# Mutating a minibinder against a Microbacteriaceae nucleotide-binding protein

Target, a nucleotide-binding protein from Microbacteriaceae: MSGEVAEPWIFDTGPLSHFAKAGWLGLLKLIATDHPVLIPDVVLDELKRGAVSHPHLSMVVAATEDWIRVHPIADRSALVAFANYTALLVGTDGVKNLGECGVLALAETLPATAIVDDRAARNAASRSGVQLRGTAGLILDAVRDHGLPRDTASAVADDLLTSQYRLPFERGRFVQWSVENGLLEDE

Starting binder and first reference: MSEREKLKKEIVKYFEIVYEALGNNPKAFKEFFQQYVANAPEKLLLTAFQAYDEFVKENIEKKLQ

In silico complex, binder last:
């Protein structure tokens, strides 16, 4: 279309799972307009394993055949970055945060923007200079950059909260919180 | 009227038909819409969300008042 393609976004399992559980995976497609949407192979594996017990993840797996691209951690720089992030983030749990490590490895080496919500992953991204975004920021961008109506954004945020996703505001408070923090103009 | 505005109006009329077929059930309509946008082409998504917002305000919230 235009001569410019925006930087890829690399998603962790968490944001994808929560949008799907809330029923709003279609909104995520809108928010990501013009950005290639990628997941690492380790995140695909997590989604497929989770879909056995959590049917909403089957929708995410189906999206990998449509608008989500799987990008393997395969080249040398990505594998080195992955090893470094696993040494930093995978503690005594052994398997916890592997998806996030894959996300950060690809975000660093492509480069791309990392979509992660876990605090340890966000801290690691900041130290490595990886661009990152969280879910609350994505919803806000839908309003500011894509023209999503505020009342619809508020209803989506409430559904995410009902599905036990953590956001920096309570149900019914998306617009008020955004205005109070200078993130949306008061109407 | 712009081409986007015309498309939005067409989608709202389609939603009226669907809502009636769903028995004027707001929960069923929301579930329909969630699936609608999950399957919709990227270029239609903004207009679909705008139509949804307008439809909910005019045909669901307004009638509850």
């Amino acid at each position: 279309m235009s001569g410019e393609v925006a930087e890829p976004w690399i998603f962790d399992t968490g944001p994808l799972s929560h949008f799907a559980k809330a029923g709003w995976l279609g909104l995520l497609k809108l928010i990501a307009t013009d950005h290639p949407v990628l997941i690492p192979d380790v995140v695909l594996d997590e989604l497929k394993r989770g879909a056995v017990s959590h049917p909403h993840l089957s929708m995410v797996v189906a999206a990998t055949e449509d608008w989500i691209r799987v990008h393997p951690i395969a080249d040398r720089s990505a594998l080195v970055a992955f090893a470094n992030y696993t040494a930093l983030l995978v503690g005594t749990d052994g398997v916890k945060n592997l998806g996030e490590c894959g996300v950060l490895a690809l975000a660093e080496t492509l480069p791309a923007t990392a979509i992660v919500d876990d605090r340890a992953a966000r801290n690691a991204a900041s130290r490595s200079g990886v661009q990152l975004r969280g879910t609350a920021g994505l919803i806000l961008d839908a309003v500011r950059d894509h023209g999503l109506p505020r009342d619809t954004a508020s209803a989506v945020a409430d559904d995410l909260l009902t599905s036990q996703y953590r956001l920096p505001f309570e149900r019914g408070r998306f617009v008020q919180w955004s205005v109070e923090n200078g993130l949306l103009e008061d109407e | 009227m712009s081409e986007r505005e015309k498309l939005k109006k067409e989608i709202v009329k389609y939603f009226e038909i669907v809502y009636e077929a769903l028995g004027n059930n707001p929960k069923a309509f929301k579930e329909f819409f969630q699936q609608y946008v999950a399957n919709a082409p990227e270029k239609l998504l903004l207009t679909a969300f705008q139509a949804y917002d307008e439809f909910v305000k005019e045909n669901i919230e307004k009638k509850l008042q």

All structures and binding outcomes here are computed predictions, not experimental measurements.

## The periphery

What does Glu16→Arg + Asn39→Gly + Lys63→Ala do to the binder?

Result: This mutant is expected to be a weaker binder. Positions 16 and 63 make no lasting target contact before or after, and position 39 only grazes target Lys29. Binder Phe49 loses its contact with target Gly26, but the contacts offer no clear explanation.

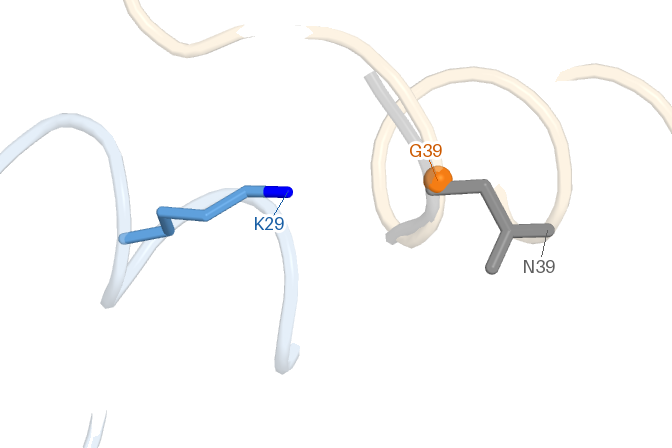
Asn39→Gly beside target Lys29, with the old side chain gray, the new one orange and target residues blue. These views use one predicted model apiece and draw its polar contacts as dashes; some don't hold up in repeat predictions, and the text doesn't count them.

## The faces of helices 2 and 3

How does Phe33→Met + Leu45→Ala + Asp53→Asn fare?

Result: Predicted affinity falls sharply. In the reference, Phe33 rests on target Trp24, Leu45 on target Lys29 and Leu30, and Asp53 hydrogen-bonds to target Thr152. The mutant finds no reliable binding position, perhaps because it gives up both an aromatic ring and nonpolar bulk.

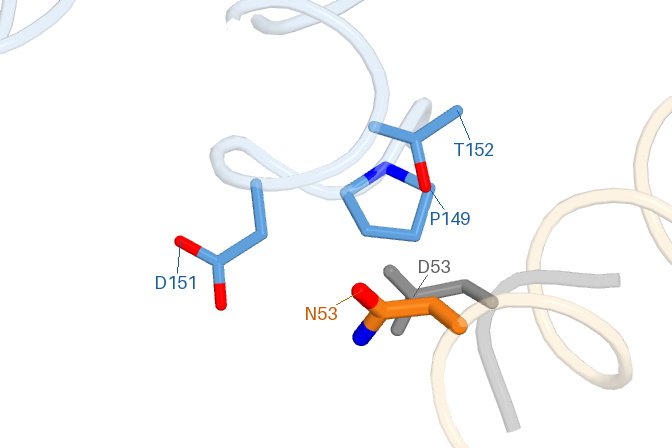
Asp53→Asn with target Pro149, Asp151 and Thr152.

What about Asn39→Asp + Glu42→Arg + Phe49→Leu?

Result: The modelled interface deteriorates badly. Phe49, on helix 3, normally nestles among target Trp24, Gly26, Leu27, Leu30, Leu148 and Thr152. Leucine may underfill this largely nonpolar pocket, although reversing the charge of Glu42, beside target Thr33, could also matter. The mutant's placement is uncertain.

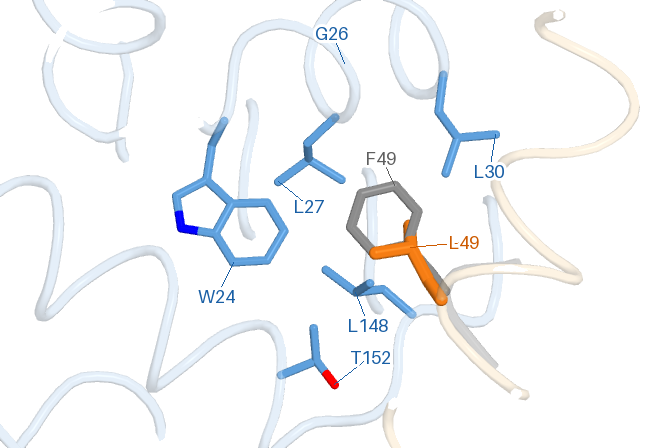
Phe49→Leu with target Trp24, Gly26, Leu27, Leu30, Leu148 and Thr152.

What follows from Phe33→Leu + Ala40→Val + Phe49→Ala?

Result: These mutations are predicted to destabilize the complex severely, leaving no dependable docking. Alanine's methyl group would leave the Phe49 pocket mostly empty, and the ring at 33 goes too. Valine might also strain the loop where Ala40's backbone hydrogen-bonds to target Lys29.

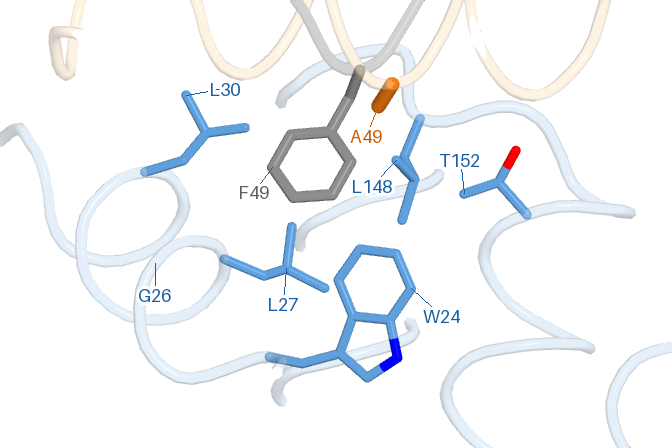
Phe49→Ala with target Trp24, Gly26, Leu27, Leu30, Leu148 and Thr152.

Where does Phe33→Tyr + Gln34→Phe + Lys57→Arg lead?

Result: A much weaker binder is expected, with no trustworthy placement. Gln34, on helix 2, hydrogen-bonds to the backbone of target Ala22, which phenylalanine's side chain cannot do. The other mutations are conservative, but may disturb packing on target Trp24 and Lys57's salt bridge to target Asp151.

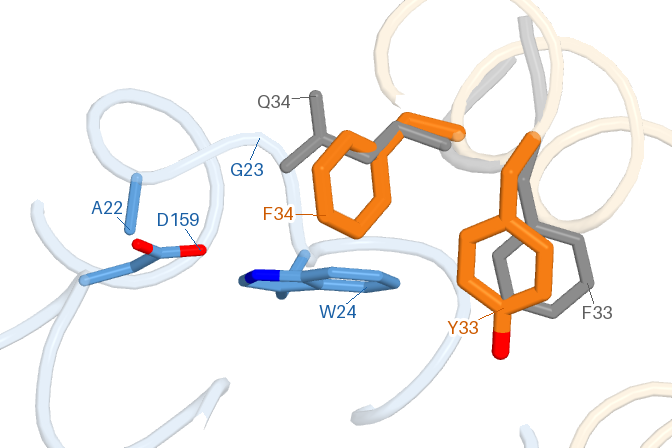
Gln34→Phe and Phe33→Tyr, overlaid on the reference pose, with target Ala22, Gly23, Trp24 and Asp159.

How does the complex respond to Leu46→Phe + Phe49→Trp + Tyr52→Arg?

Result: The combination is predicted to be very harmful. Leu46 had lain against target His146 and Gly147, Phe49 had filled its pocket, and Tyr52 had brushed target Thr152. Now the binder sits differently, and none of these positions keeps a stable contact. The larger rings may not fit.

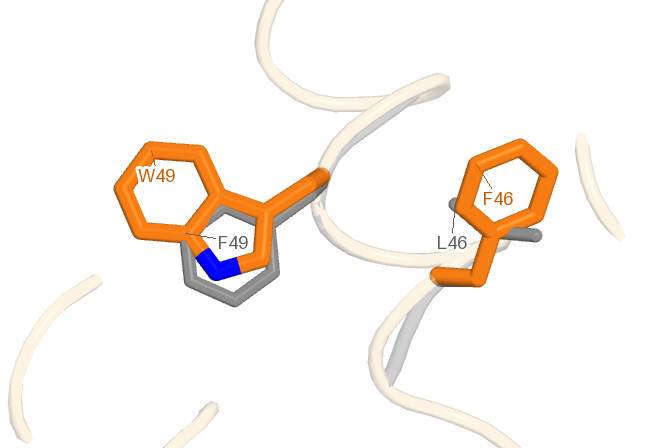
Phe49→Trp and Leu46→Phe with the binders superimposed, and no target residue near enough to draw.

What happens with Glu42→Gln + Phe49→Leu + Lys57→Val?

Result: Predicted affinity drops steeply, and the binding position is unresolved. Leu49 recurs with different companions, strengthening the suspicion that the pocket needs a ring. But valine also cannot replace Lys57's salt bridge, so the cause is not isolated.

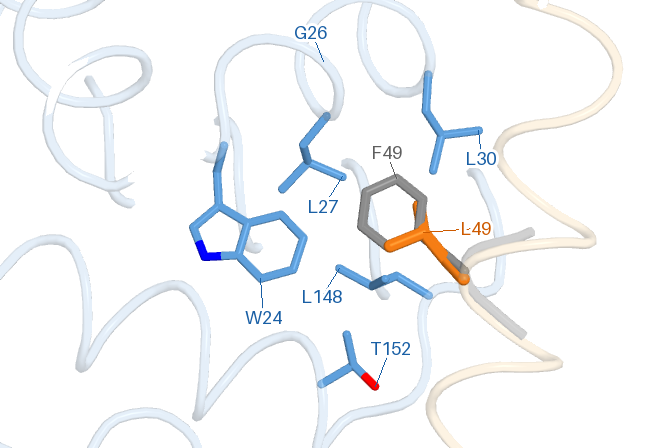
Phe49→Leu with target Trp24, Gly26, Leu27, Leu30, Leu148 and Thr152.

What is the effect of Gln34→Pro + Glu42→Lys + Phe49→Arg?

Result: The mutant is expected to bind far more weakly. It has no convincing docking, plausibly because arginine brings charge to the nonpolar pocket, while proline removes Gln34's hydrogen-bonding side chain and tends to break helices.

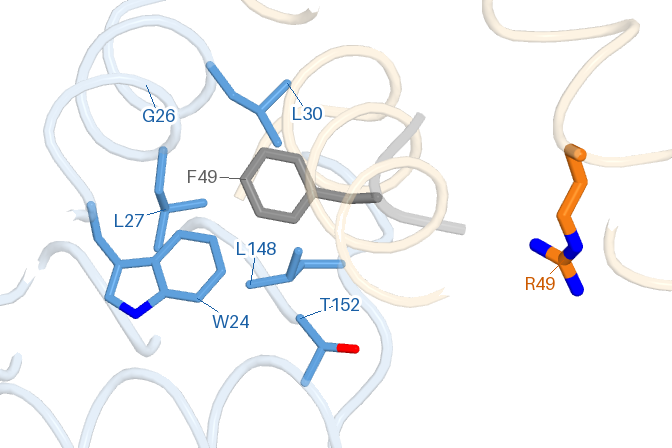
Phe49→Arg, overlaid on the reference pose, with target Trp24, Gly26, Leu27, Leu30, Leu148 and Thr152.

How about Ala38→Gln + Leu45→Asp + Phe49→Lys?

Result: Strong destabilization of the complex is predicted, with no settled arrangement. Leu45 and Phe49 both cover target Leu30, and burying charged replacements there would probably cost too much lost hydration. Ala38 bonds to target Lys29 through its backbone, so glutamine's effect is harder to judge.

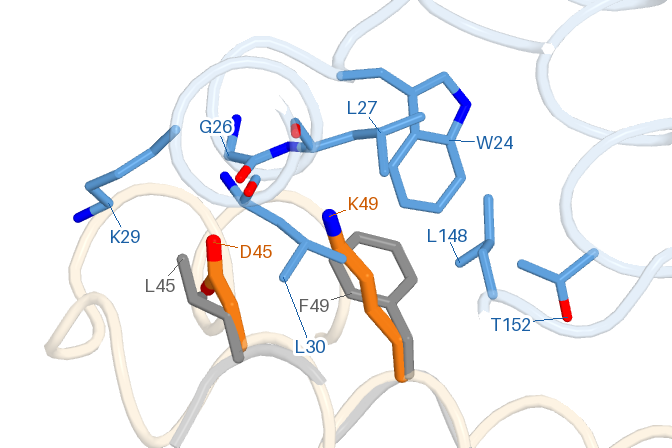
Phe49→Lys and Leu45→Asp, overlaid on the reference pose, with target Trp24, Gly26, Leu27, Lys29, Leu30, Leu148 and Thr152.

What comes of Ala40→Ser + Tyr52→Phe + Asp53→Ser?

Result: The modelled interface deteriorates greatly, and the binder cannot be placed with confidence. Asp53 lies near the like charge of target Asp151, so neutralizing it might look attractive. Yet it also touches target Pro149 and bonds to target Thr152, roles that the shorter serine may fill poorly.

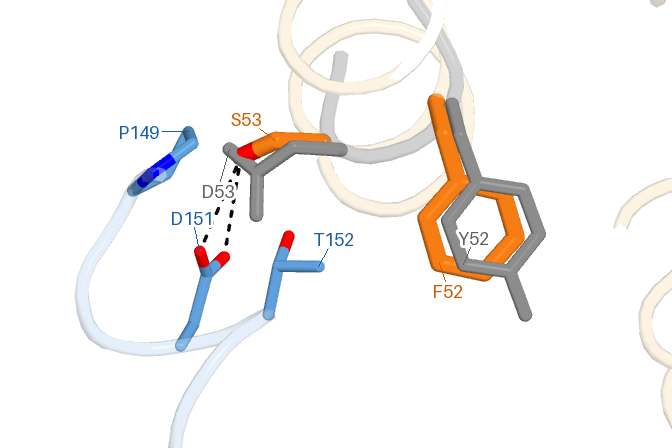
Asp53→Ser and Tyr52→Phe with target Pro149, Asp151 and Thr152.

What does Glu42→Thr + Leu46→Ile + Gln50→Ile bring?

Result: Predicted affinity rises, and this mutant becomes the reference. Thr42 still meets target Thr33. Ile46 retains target His146 and Gly147 and additionally reaches Leu30, while Ile50 offers a nonpolar side chain to target Pro149. Better hydrophobic packing is a plausible reason, though no mutation can be credited alone. Phe49 loses touch with target Gly26, so that contact seems dispensable.

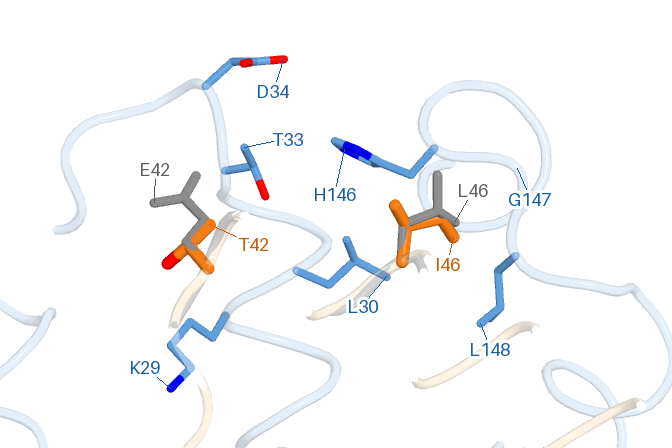
Leu46→Ile and Glu42→Thr with target Lys29, Leu30, Thr33, Asp34, His146, Gly147 and Leu148.

## Polar contacts and neighboring packing

On this reference, how does Lys30→Arg + Gln34→Pro + Leu45→Glu perform?

Result: The set is predicted to be highly harmful, and no credible docking emerges. Arginine could in principle preserve binder Lys30's salt bridge to target Asp159. Likelier culprits are proline in helix 2 and a charge where Leu45 covered target Leu30.

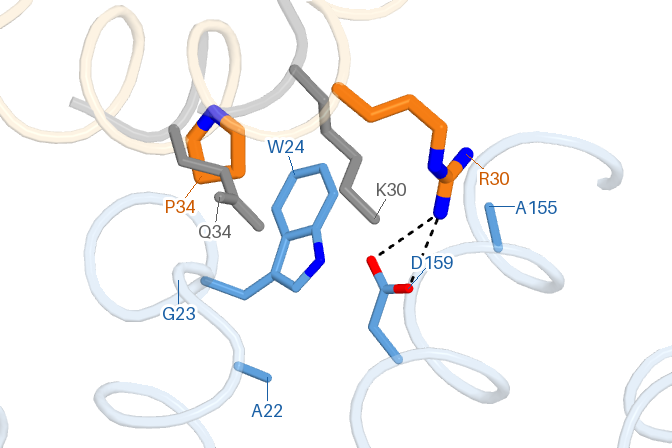
Gln34→Pro and Lys30→Arg with target Ala22, Gly23, Trp24, Ala155 and Asp159.

What changes with Gln34→Ser + Ala38→Val + Lys57→Arg?

Result: Predicted affinity falls. Ser34 bonds to target Gly23's backbone instead of Ala22's and no longer touches target Trp24; binder Lys30 picks up both Ala22 and Trp24. Val38 keeps its backbone bond and adds packing on target Leu25 and Met59, while Phe49 trades target Thr152 for Gly26. Arg57 loses the salt bridge to target Asp151. The losses apparently outweigh the gains.

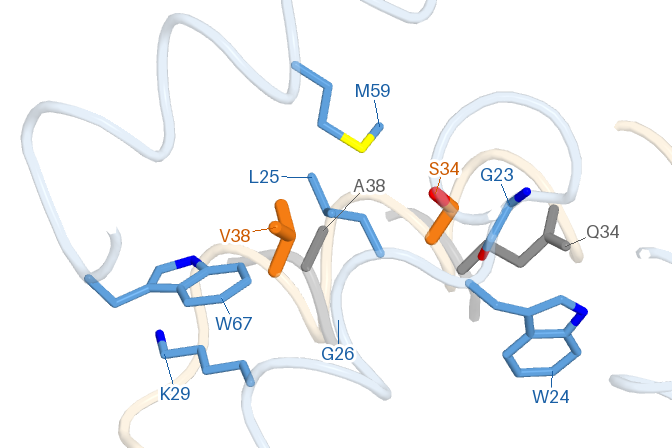
Ala38→Val and Gln34→Ser with target Gly23, Trp24, Leu25, Gly26, Lys29, Met59 and Trp67.

And Ala38→Gln + Leu45→Ile + Lys57→Leu?

Result: The modelled interface deteriorates markedly. Ile45 still packs against target Lys29 and Leu30, but Gln38 loses the backbone bond to Lys29 and only skims target Leu25, Gly26 and Met59. Leu57 leaves target Asp151, and Phe49 slips off target Leu30. Losing polar anchors on both helices may loosen the fit.

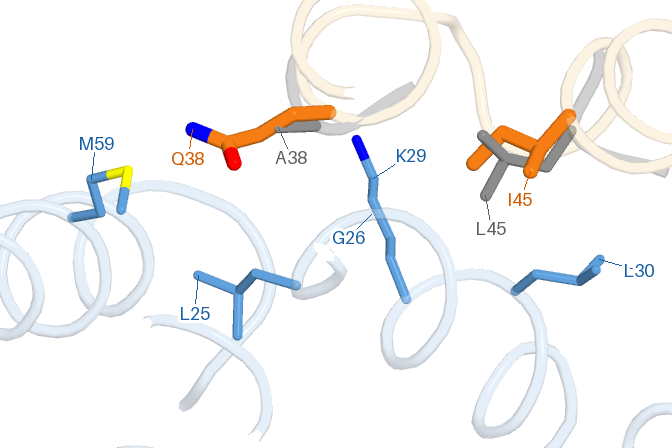
Leu45→Ile and Ala38→Gln with target Leu25, Gly26, Lys29, Leu30 and Met59.

What should we expect of Phe33→Tyr + Ile50→Lys + Asp53→Asn?

Result: Binding is expected to be much weaker, with no well-defined complex. Tyrosine adds a hydroxyl to the ring beside target Trp24, lysine puts charge where Ile50 met target Pro149, and asparagine may alter the bond to target Thr152. Any of these could contribute.

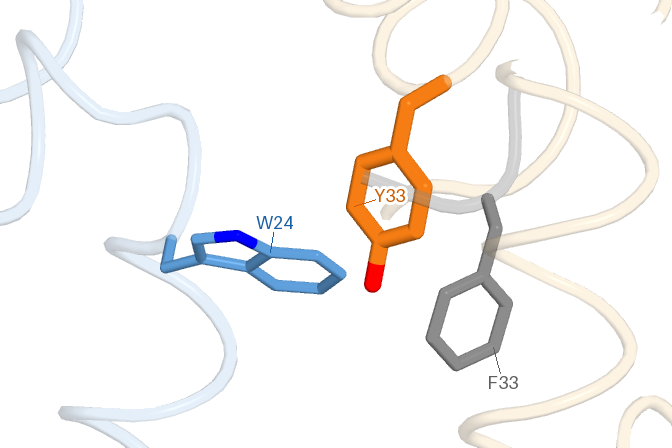
Phe33→Tyr, overlaid on the reference pose, with target Trp24.

How does Leu45→Lys + Ile46→Thr + Asp53→Ser compare?

Result: It is predicted to destabilize the complex greatly, and its position remains doubtful. Both Leu45 and Ile46 shield target Leu30, so polar replacements probably spoil that patch. Lys45 might also be repelled by target Lys29, and Asp53 is again shortened.

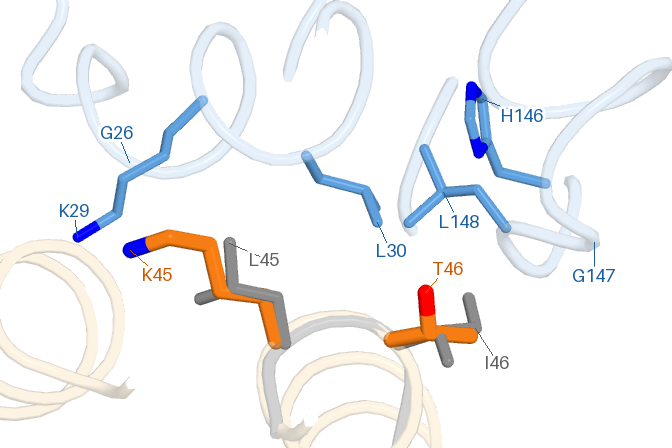
Ile46→Thr and Leu45→Lys, overlaid on the reference pose, with target Gly26, Lys29, Leu30, His146, Gly147 and Leu148.

## The periphery again

What does Tyr14→Glu + Asn39→Gly + Leu64→Gln do?

Result: A stronger binder is expected, and it becomes the reference. Positions 14 and 64 have no persistent target contact in either form, and Gly39, like Asn39, only grazes target Lys29. These contacts do not explain the gain. Gly39 also appeared in the first mutant, predicted to be weaker, so it cannot simply be given the credit.

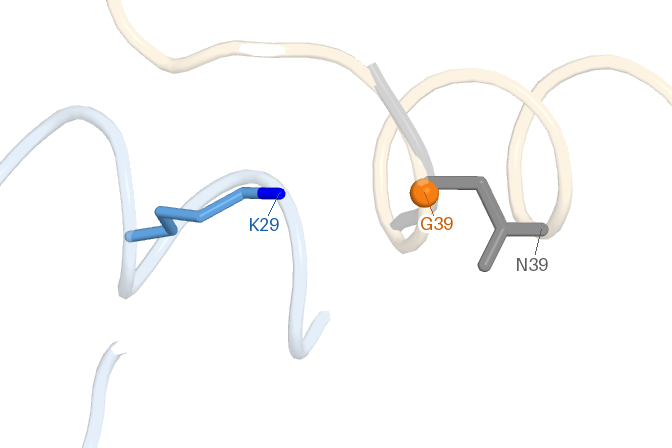
Asn39→Gly beside target Lys29.

## The whole interface

The best design carries Tyr14→Glu + Asn39→Gly + Glu42→Thr + Leu46→Ile + Gln50→Ile + Leu64→Gln. It is predicted to bind far better than the starting binder, with a confidently modelled interface in which binder Val37 and Phe49 both touch target Gly26.

Final sequence: MSEREKLKKEIVKEFEIVYEALGNNPKAFKEFFQQYVAGAPTKLLITAFIAYDEFVKENIEKKQQ

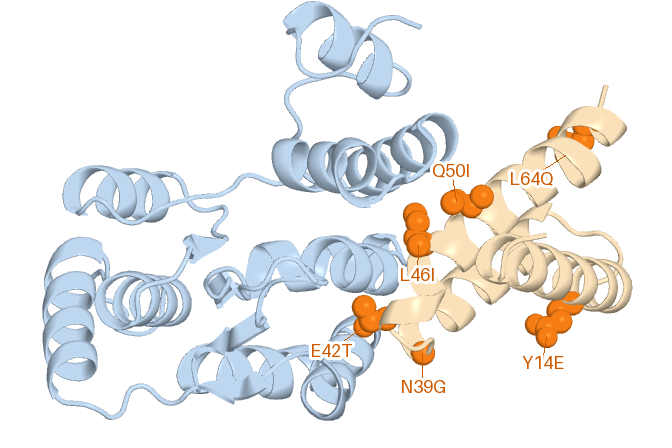
The final complex, with the target pale blue, the binder pale orange and the mutated side chains as orange spheres.

So what does this target want? Every mutant combines several mutations, so preferences at single positions are inferences.

The predictions favor a nonpolar center: binder Phe49 in the pocket lined by target Trp24, Leu27, Leu30 and Leu148, with Phe33 against Trp24. Around it they favor binder Leu45 and Ile46 over target Leu30, Ile50 on target Pro149, and Thr42 beside target Thr33.

At the edges, they favor retaining the binder's polar partners: Gln34 for target Ala22's backbone, Asp53 for target Thr152, and Lys30 and Lys57 for target Asp159 and Asp151. Alanines at binder positions 38 and 40 preserve backbone hydrogen bonds to target Lys29.

They disfavor smaller, larger or charged replacements for Phe49, charge at binder positions 45 and 50, proline in helix 2, and giving up Lys57's salt bridge or Asp53, despite the latter's like-charged neighbor.